# Mutating a minibinder against a gamma-glutamylcyclotransferase family protein

A binder for this site had to cover exposed aliphatic and tyrosine side chains while accommodating the hydroxyls, backbone groups and carboxylates among them, all of which cost energy to strip of water. The site was a mostly helical surface of a gamma-glutamylcyclotransferase family protein from Planococcaceae. Every structure and binding outcome here was computed, and none came from an assay.

Target sequence: MLLFVYGTLKQGGKYHCYLEEAELVEERAMAKGSLYDTEMGYPAMVLASEGQVEGEIYNVPEVLWPALDYLEDYSGNPEIDLYDKKKIQVKVDGKVVETLAYLAKDKNLLKTPIPTGKWEVSYSAV

Starting minibinder, 82 residues: SVEREARRYASVYQLFRMMLAELRADYEEWRRTGRLTPAARRRFERKFAYLEEALRNDRELMRAFERRHGGAAGEILANFNR

A model of the two together, with the target as the first chain:
């Protein structure tokens, strides 16, 4: 199953090691939406009809999904989850592909806009 | 490839073990600092159950894989569980 990643799971990101057994499919992909700095060392994305978020696409083996869901604090219970796991449309070289993505659900995650739509993995480095 | 699949199972198993160890450390920190409310304890209990089941399921998949591919698969898995 394809996953669009835009934050700490990207190449060079703090938690990229969780994708070591996944296949990088696209190094650069664009999804419509807005990106925010949560001010906790990671970003959060929301869908929108305008704006762009830059990320990567991975082909995630089935056995890895429980670990990713755990990392993103996703339980499938809408009353306690801070993120949703949803199917989204992602653009790659003019083509549209469907992927999963972890999207912000709790508005309190949306602290500081990132107008470029691109999370710099060096933001987390010391 | 049988070798690549075996290495993937071993790598994912070690990832779950690392995550469980981190969760245990977090739990003890919350207990020690007096933050372990009944609601927080229930949240930790759900996370423990989730990771323990994930470890059990991955171990069962590894054993099924060994049965399909014989002792060579078991040797590969053992070499990757470091």
């Amino acid at each position: 199953m394809l996953l669009f990643v835009y934050g700490t799971l990207k190449q060079g990101g703090k938690y990229h090691c969780y994708l070591e057994e996944a296949e990088l499919v696209e190094e650069r992909a664009m999804a419509k939406g807005s990106l925010y700095d949560t001010e906790m060392g990671y970003p959060a994305m929301v869908l929108a009809s305008e704006g762009q978020v830059e990320g990567e696409i991975y082909n995630v083996p089935e056995v890895l999904w429980p670990a990713l869901d755990y990392l993103e604090d996703y339980s499938g219970n809408p009353e306690i989850d801070l993120y949703d796991k949803k199917k989204i449309q992602v653009k790659v070289d003019g083509k549209v592909v469907e992927t999963l993505a972890y999207l912000a659900k709790d508005k309190n995650l949306l602290k500081t806009p990132i107008p470029t739509g691109k999370w710099e993995v060096s933001y987390s480095a010391v | 490839s049988v070798e690549r699949e075996a290495r993937r199972y071993a790598s994912v198993y070690q990832l779950f073990r690392m995550m469980l160890a981190e969760l245990r450390a977090d739990y003890e920190e919350w207990r020690r600092t007096g933050r372990l409310t009944p609601a927080a304890r229930r949240r930790f209990e759900r996370k423990f159950a989730y990771l323990e089941e994930a470890l059990r399921n991955d171990r069962e998949l590894m054993r099924a894989f060994e049965r399909r591919h014989g002792g060579a698969a078991g040797e590969i898995l053992a070499n990757f569980n470091r």

Binder helix 1 lay across target Y18, E21 and the stretch from P61 to Y70, while helix 2 met target P66, Y70 and D73. Each mutant was compared with the template, meaning the best design up to that point. All mutations were in the binder.

## R46->F

R46->F left the ranking about the same. The arginine, in helix 2, only grazed target I80, whereas phenylalanine rested against target S75 and I80, and binder R43 gained a salt bridge to target D73. The added contact brought no clear benefit, so the starting design remained the template.

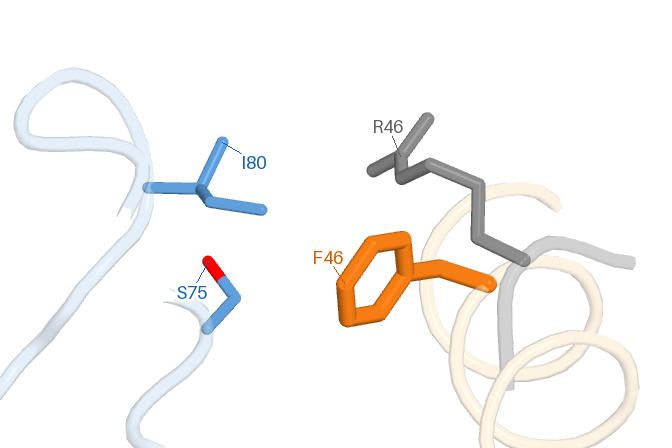
R46->F beside target S75 and I80, with the old side chain in gray, the new one in orange and target residues in blue. Each close-up shows one of several predicted models, with close polar atoms joined by dashes; the text goes by what most predictions agree on, which may be fewer bonds.

## V12->W

Predicted binding was weaker with V12->W. Valine in helix 1 sat against target V63, and the tryptophan mutant could not be placed reliably. An indole was probably too bulky for a space suited to a small branched side chain.

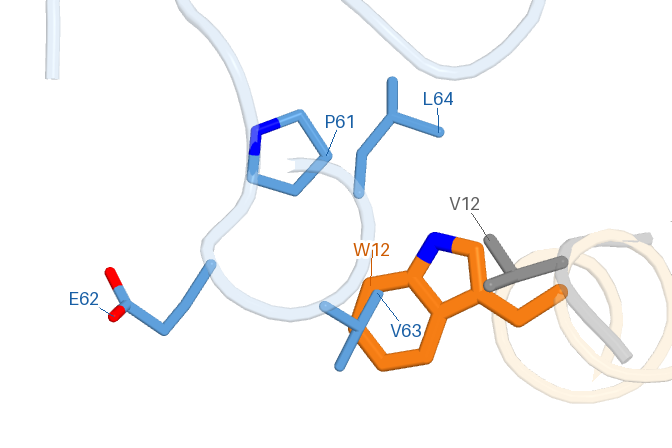
V12->W laid onto the template's pose, with target P61, E62, V63 and L64.

## Y50->M

Y50->M left predicted affinity essentially unchanged and was not kept. The helix 2 tyrosine contacted target P66 and Y70 and hydrogen-bonded to the P66 backbone. Methionine retained only the Y70 contact, but binder R43 and R46 formed salt bridges with target D73, which may have offset the loss.

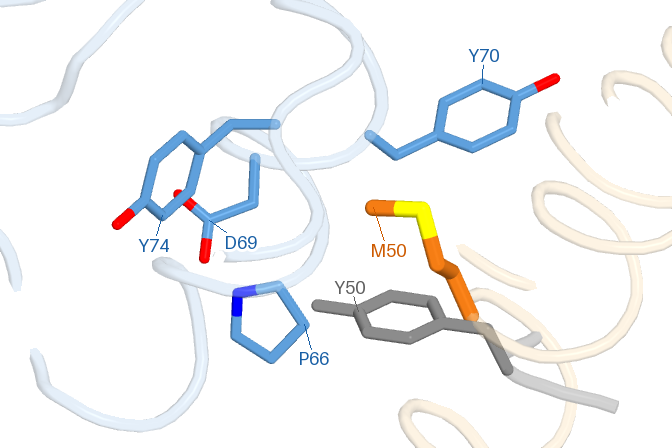
Y50->M with target P66, D69, Y70 and Y74.

## L51->M

The L51->M mutant ranked lower. Leucine in helix 2 leaned on target Y70, while methionine gave no dependable binding geometry. Both are hydrophobic, so leucine's compact, branched shape may have been what mattered.

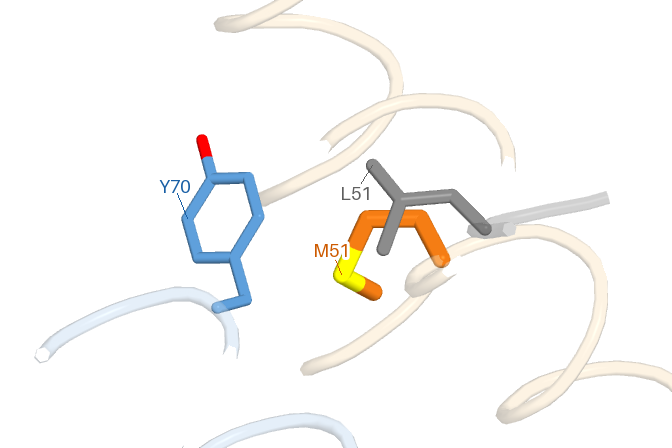
L51->M next to target Y70.

## L15->M

With L15->M, the modelled interface deteriorated. Leucine in helix 1 lay against target Y18, and the mutant's placement was uncertain. A more flexible chain may have fitted that ring less snugly and cost more entropy to hold still.

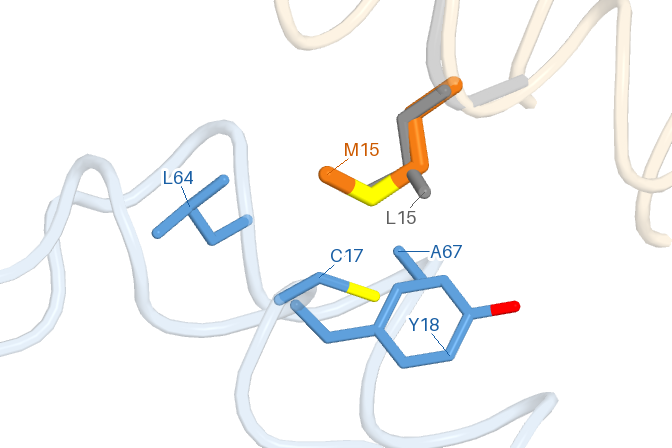
L15->M with target C17, Y18, L64 and A67.

## R46->W

R46->W ranked about level with the template and was set aside. Tryptophan traded arginine's glancing contact with target I80 for contact with target S75, and binder R43 again paired with target D73. Neither aromatic residue helped, suggesting that this position contributed little.

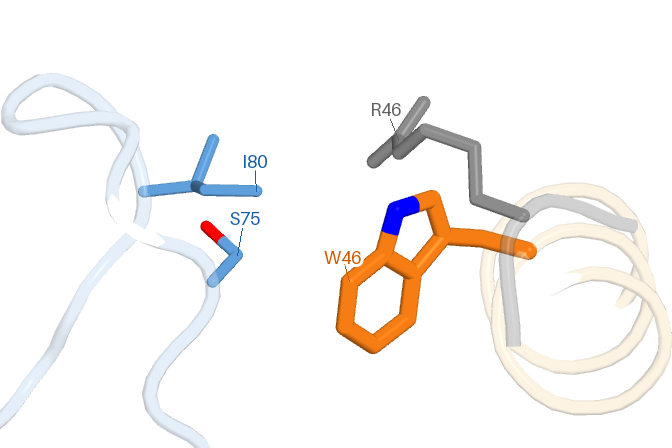
R46->W near target S75 and I80.

## E5->R

Predicted affinity fell with E5->R. The helix 1 glutamate had no persistent target contact and the mutant had no reliable pose, so contacts did not explain the result. One possibility is that reversing the charge destabilized the start of the helix, where acidic residues are generally favorable.

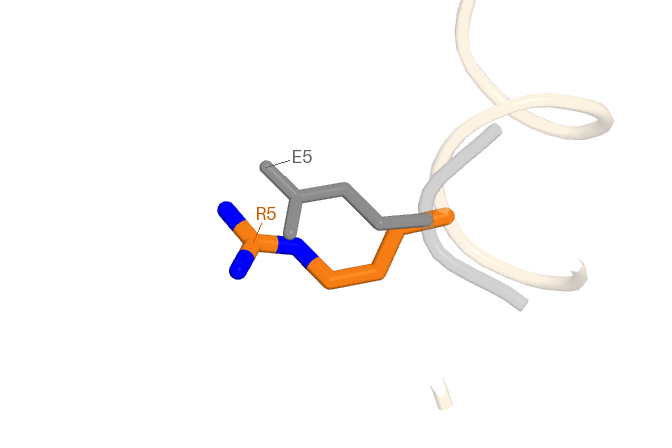
E5->R, with no target residue close enough to be drawn.

## D58->P

D58->P made no appreciable difference to predicted binding, and aspartate stayed. In helix 2, it had brushed target V63, while proline made no lasting target contact. Proline usually disrupts the middle of a helix, so its tolerance suggested a forgiving stretch of backbone.

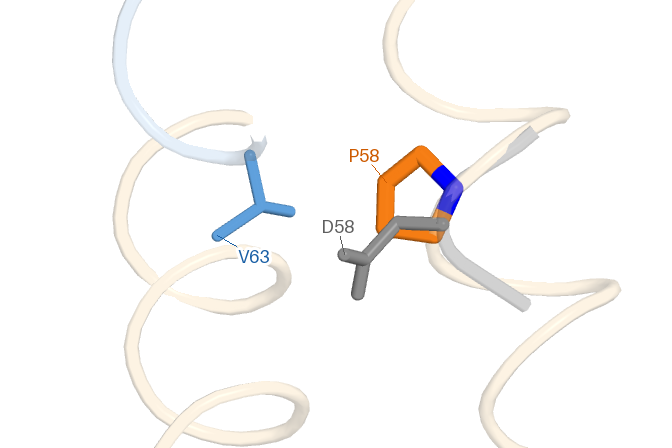
D58->P with target V63.

## M19->V

Predicted affinity was lower for M19->V. Methionine reached from helix 1 to target Y18, A67 and Y70, whereas the valine mutant had no well-defined bound arrangement. Valine was probably too short to span those residues, and its beta branch also suits helices less well.

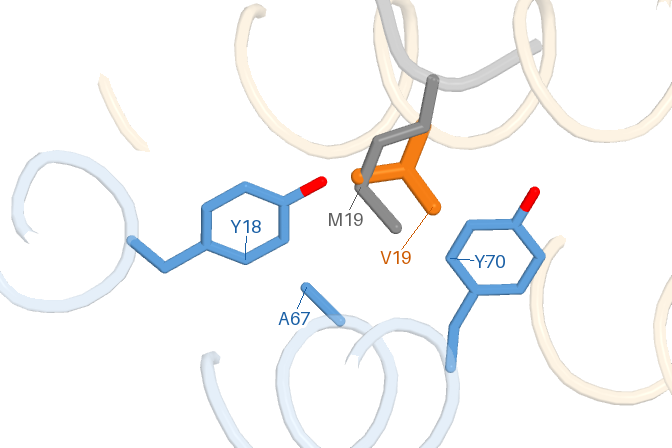
M19->V among target Y18, A67 and Y70.

## S11->Q

The ranking held steady with S11->Q, which was not carried forward. Serine in helix 1 touched target E21 and hydrogen-bonded to it. Glutamine kept the contact without the bond, while binder R7 gained a salt bridge to the same glutamate, perhaps an even exchange.

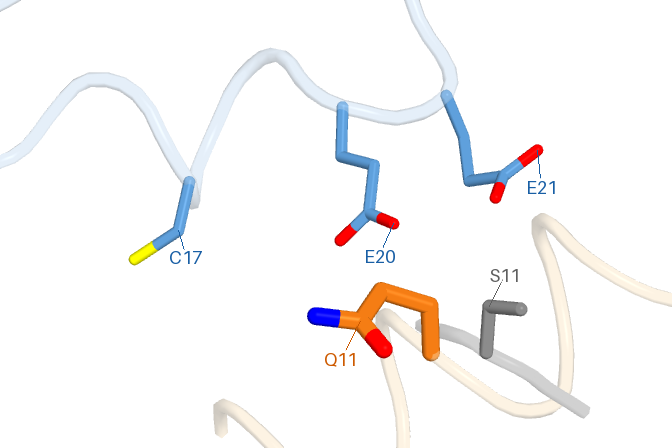
S11->Q with target C17, E20 and E21.

## L51->W

L51->W weakened predicted binding. Leucine's contact with target Y70 gave way to a complex that could not be modelled with confidence. Since methionine also ranked lower, the likeliest reading was that this spot suited leucine's shape better than a longer or bulkier side chain.

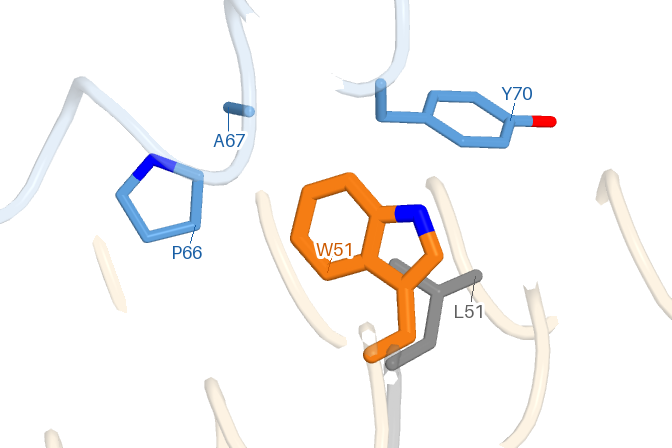
L51->W with target P66, A67 and Y70.

## M19->Q

The modelled interface improved with M19->Q, and this mutant became the template. Methionine had offered only nonpolar contact to target Y18, A67 and Y70. Glutamine stayed against Y70 and hydrogen-bonded to both Y18 and the A67 backbone. It has roughly methionine's reach, which valine lacked, and its amide probably helped by giving partners to polar groups within the interface.

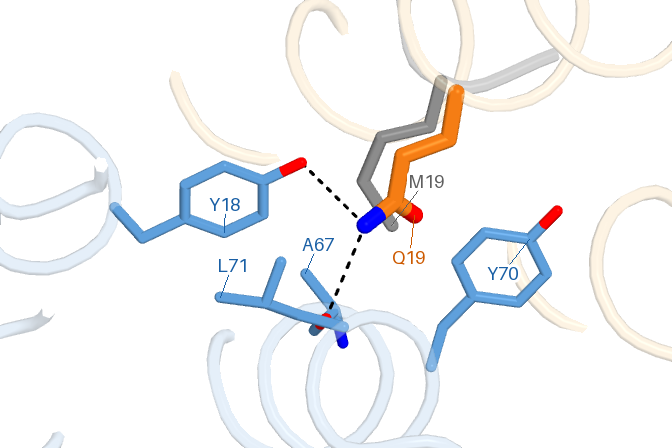
M19->Q among target Y18, A67, Y70 and L71.

## K47->Y

Predicted affinity fell sharply with K47->Y. In the Q19 template, this helix 2 lysine lay along target Y70, and the mutant could not be positioned reliably. A rigid ring may have crowded that tyrosine. Losing the positive charge near target D73 could also have mattered, although the starting design's salt bridge between the two was not seen in this template.

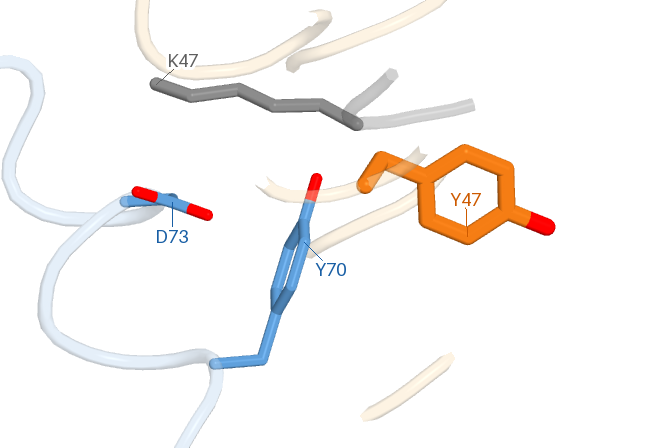
K47->Y beside target Y70 and D73.

## L23->Y

L23->Y ranked far lower. The helix 1 leucine made only marginal contact with target Y70, and tyrosine left the binding mode unresolved. So slight a contact did not account for the drop, but the larger ring may have obstructed target Y70 or disturbed the binder's own helix packing.

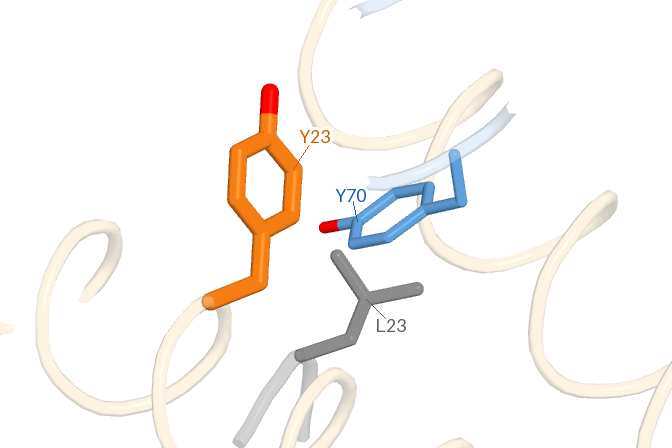
L23->Y near target Y70.

## D58->I

Predicted binding was much stronger with D58->I, which joined Q19 in the template. Isoleucine, like aspartate, only skimmed target V63, so the contacts did not explain the gain. Removing the charge seemed insufficient, because proline had done that without benefit, albeit on the earlier template. A larger hydrophobic side chain may have stabilized the binder near this nonpolar patch.

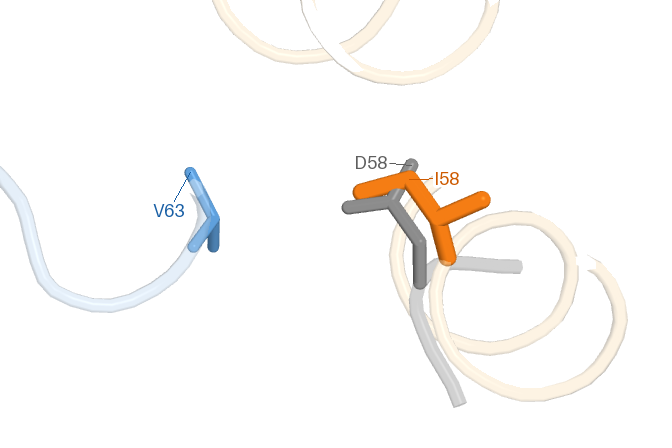
D58->I with target V63.

## R8->L

Predicted affinity rose with R8->L, and the mutation was kept. From helix 1, both arginine and leucine contacted target E21, P61 and V63. Arginine had formed no salt bridge with that glutamate, so leucine plausibly covered the same surface without the cost of partly desolvating a charge.

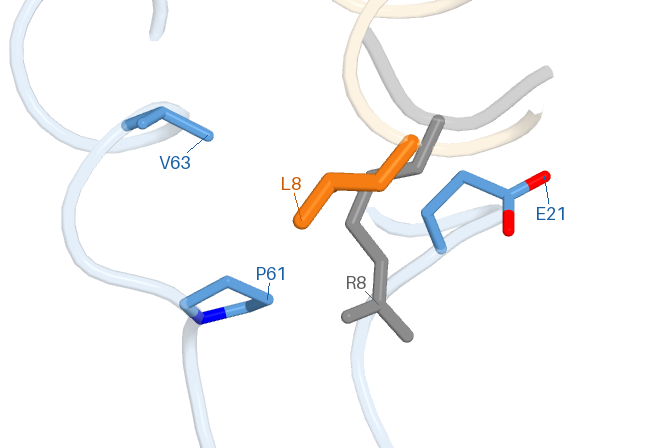
R8->L with target E21, P61 and V63.

## R8->L + M19->Q + D58->I

The best design overall carried R8->L + M19->Q + D58->I. It ranked far higher than the starting design, and its interface was predicted with confidence.

Final sequence: SVEREARLYASVYQLFRMQLAELRADYEEWRRTGRLTPAARRRFERKFAYLEEALRNIRELMRAFERRHGGAAGEILANFNR

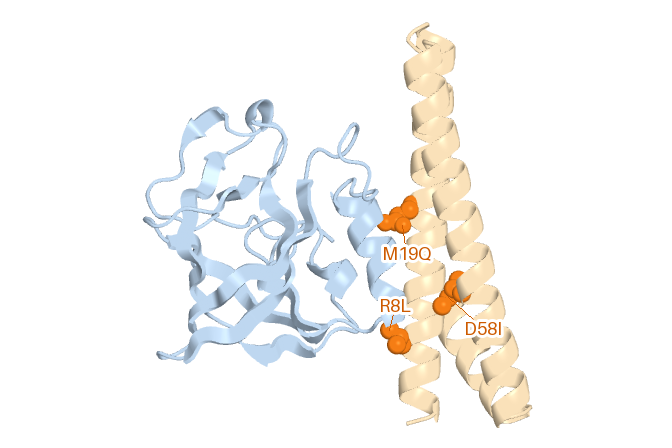
The whole final complex, with the target in pale blue, the binder in pale orange and the side chains of R8->L + M19->Q + D58->I as orange spheres.

## What this target wanted from a binder

The predictions favored a largely hydrophobic helix 1 with a well-placed amide. Binder L8, Y9 and V12 gathered around target V63, L15 and M18 covered target Y18, and F16 met target P66 and A67. At binder position 19, glutamine ranked above methionine, apparently because it combined reach with hydrogen bonds to target Y18 and the A67 backbone.

On helix 2, binder K47, Y50 and L51 surrounded target Y70. The models preferred lysine at 47 and leucine at 51 to the alternatives tried, accepted methionine at 50, and strongly favored isoleucine at 58 despite its scant target contact. Binder positions 11 and 46 tolerated the mutations tried, and mutants that gained salt bridges to target E21 or D73 ranked no higher.

The predictions argued against large aromatics at binder positions 12 and 51, and especially against tyrosine at 23 and 47. They also disfavored methionine in place of leucine at 15 or 51, a short valine at 19, and arginine at 5.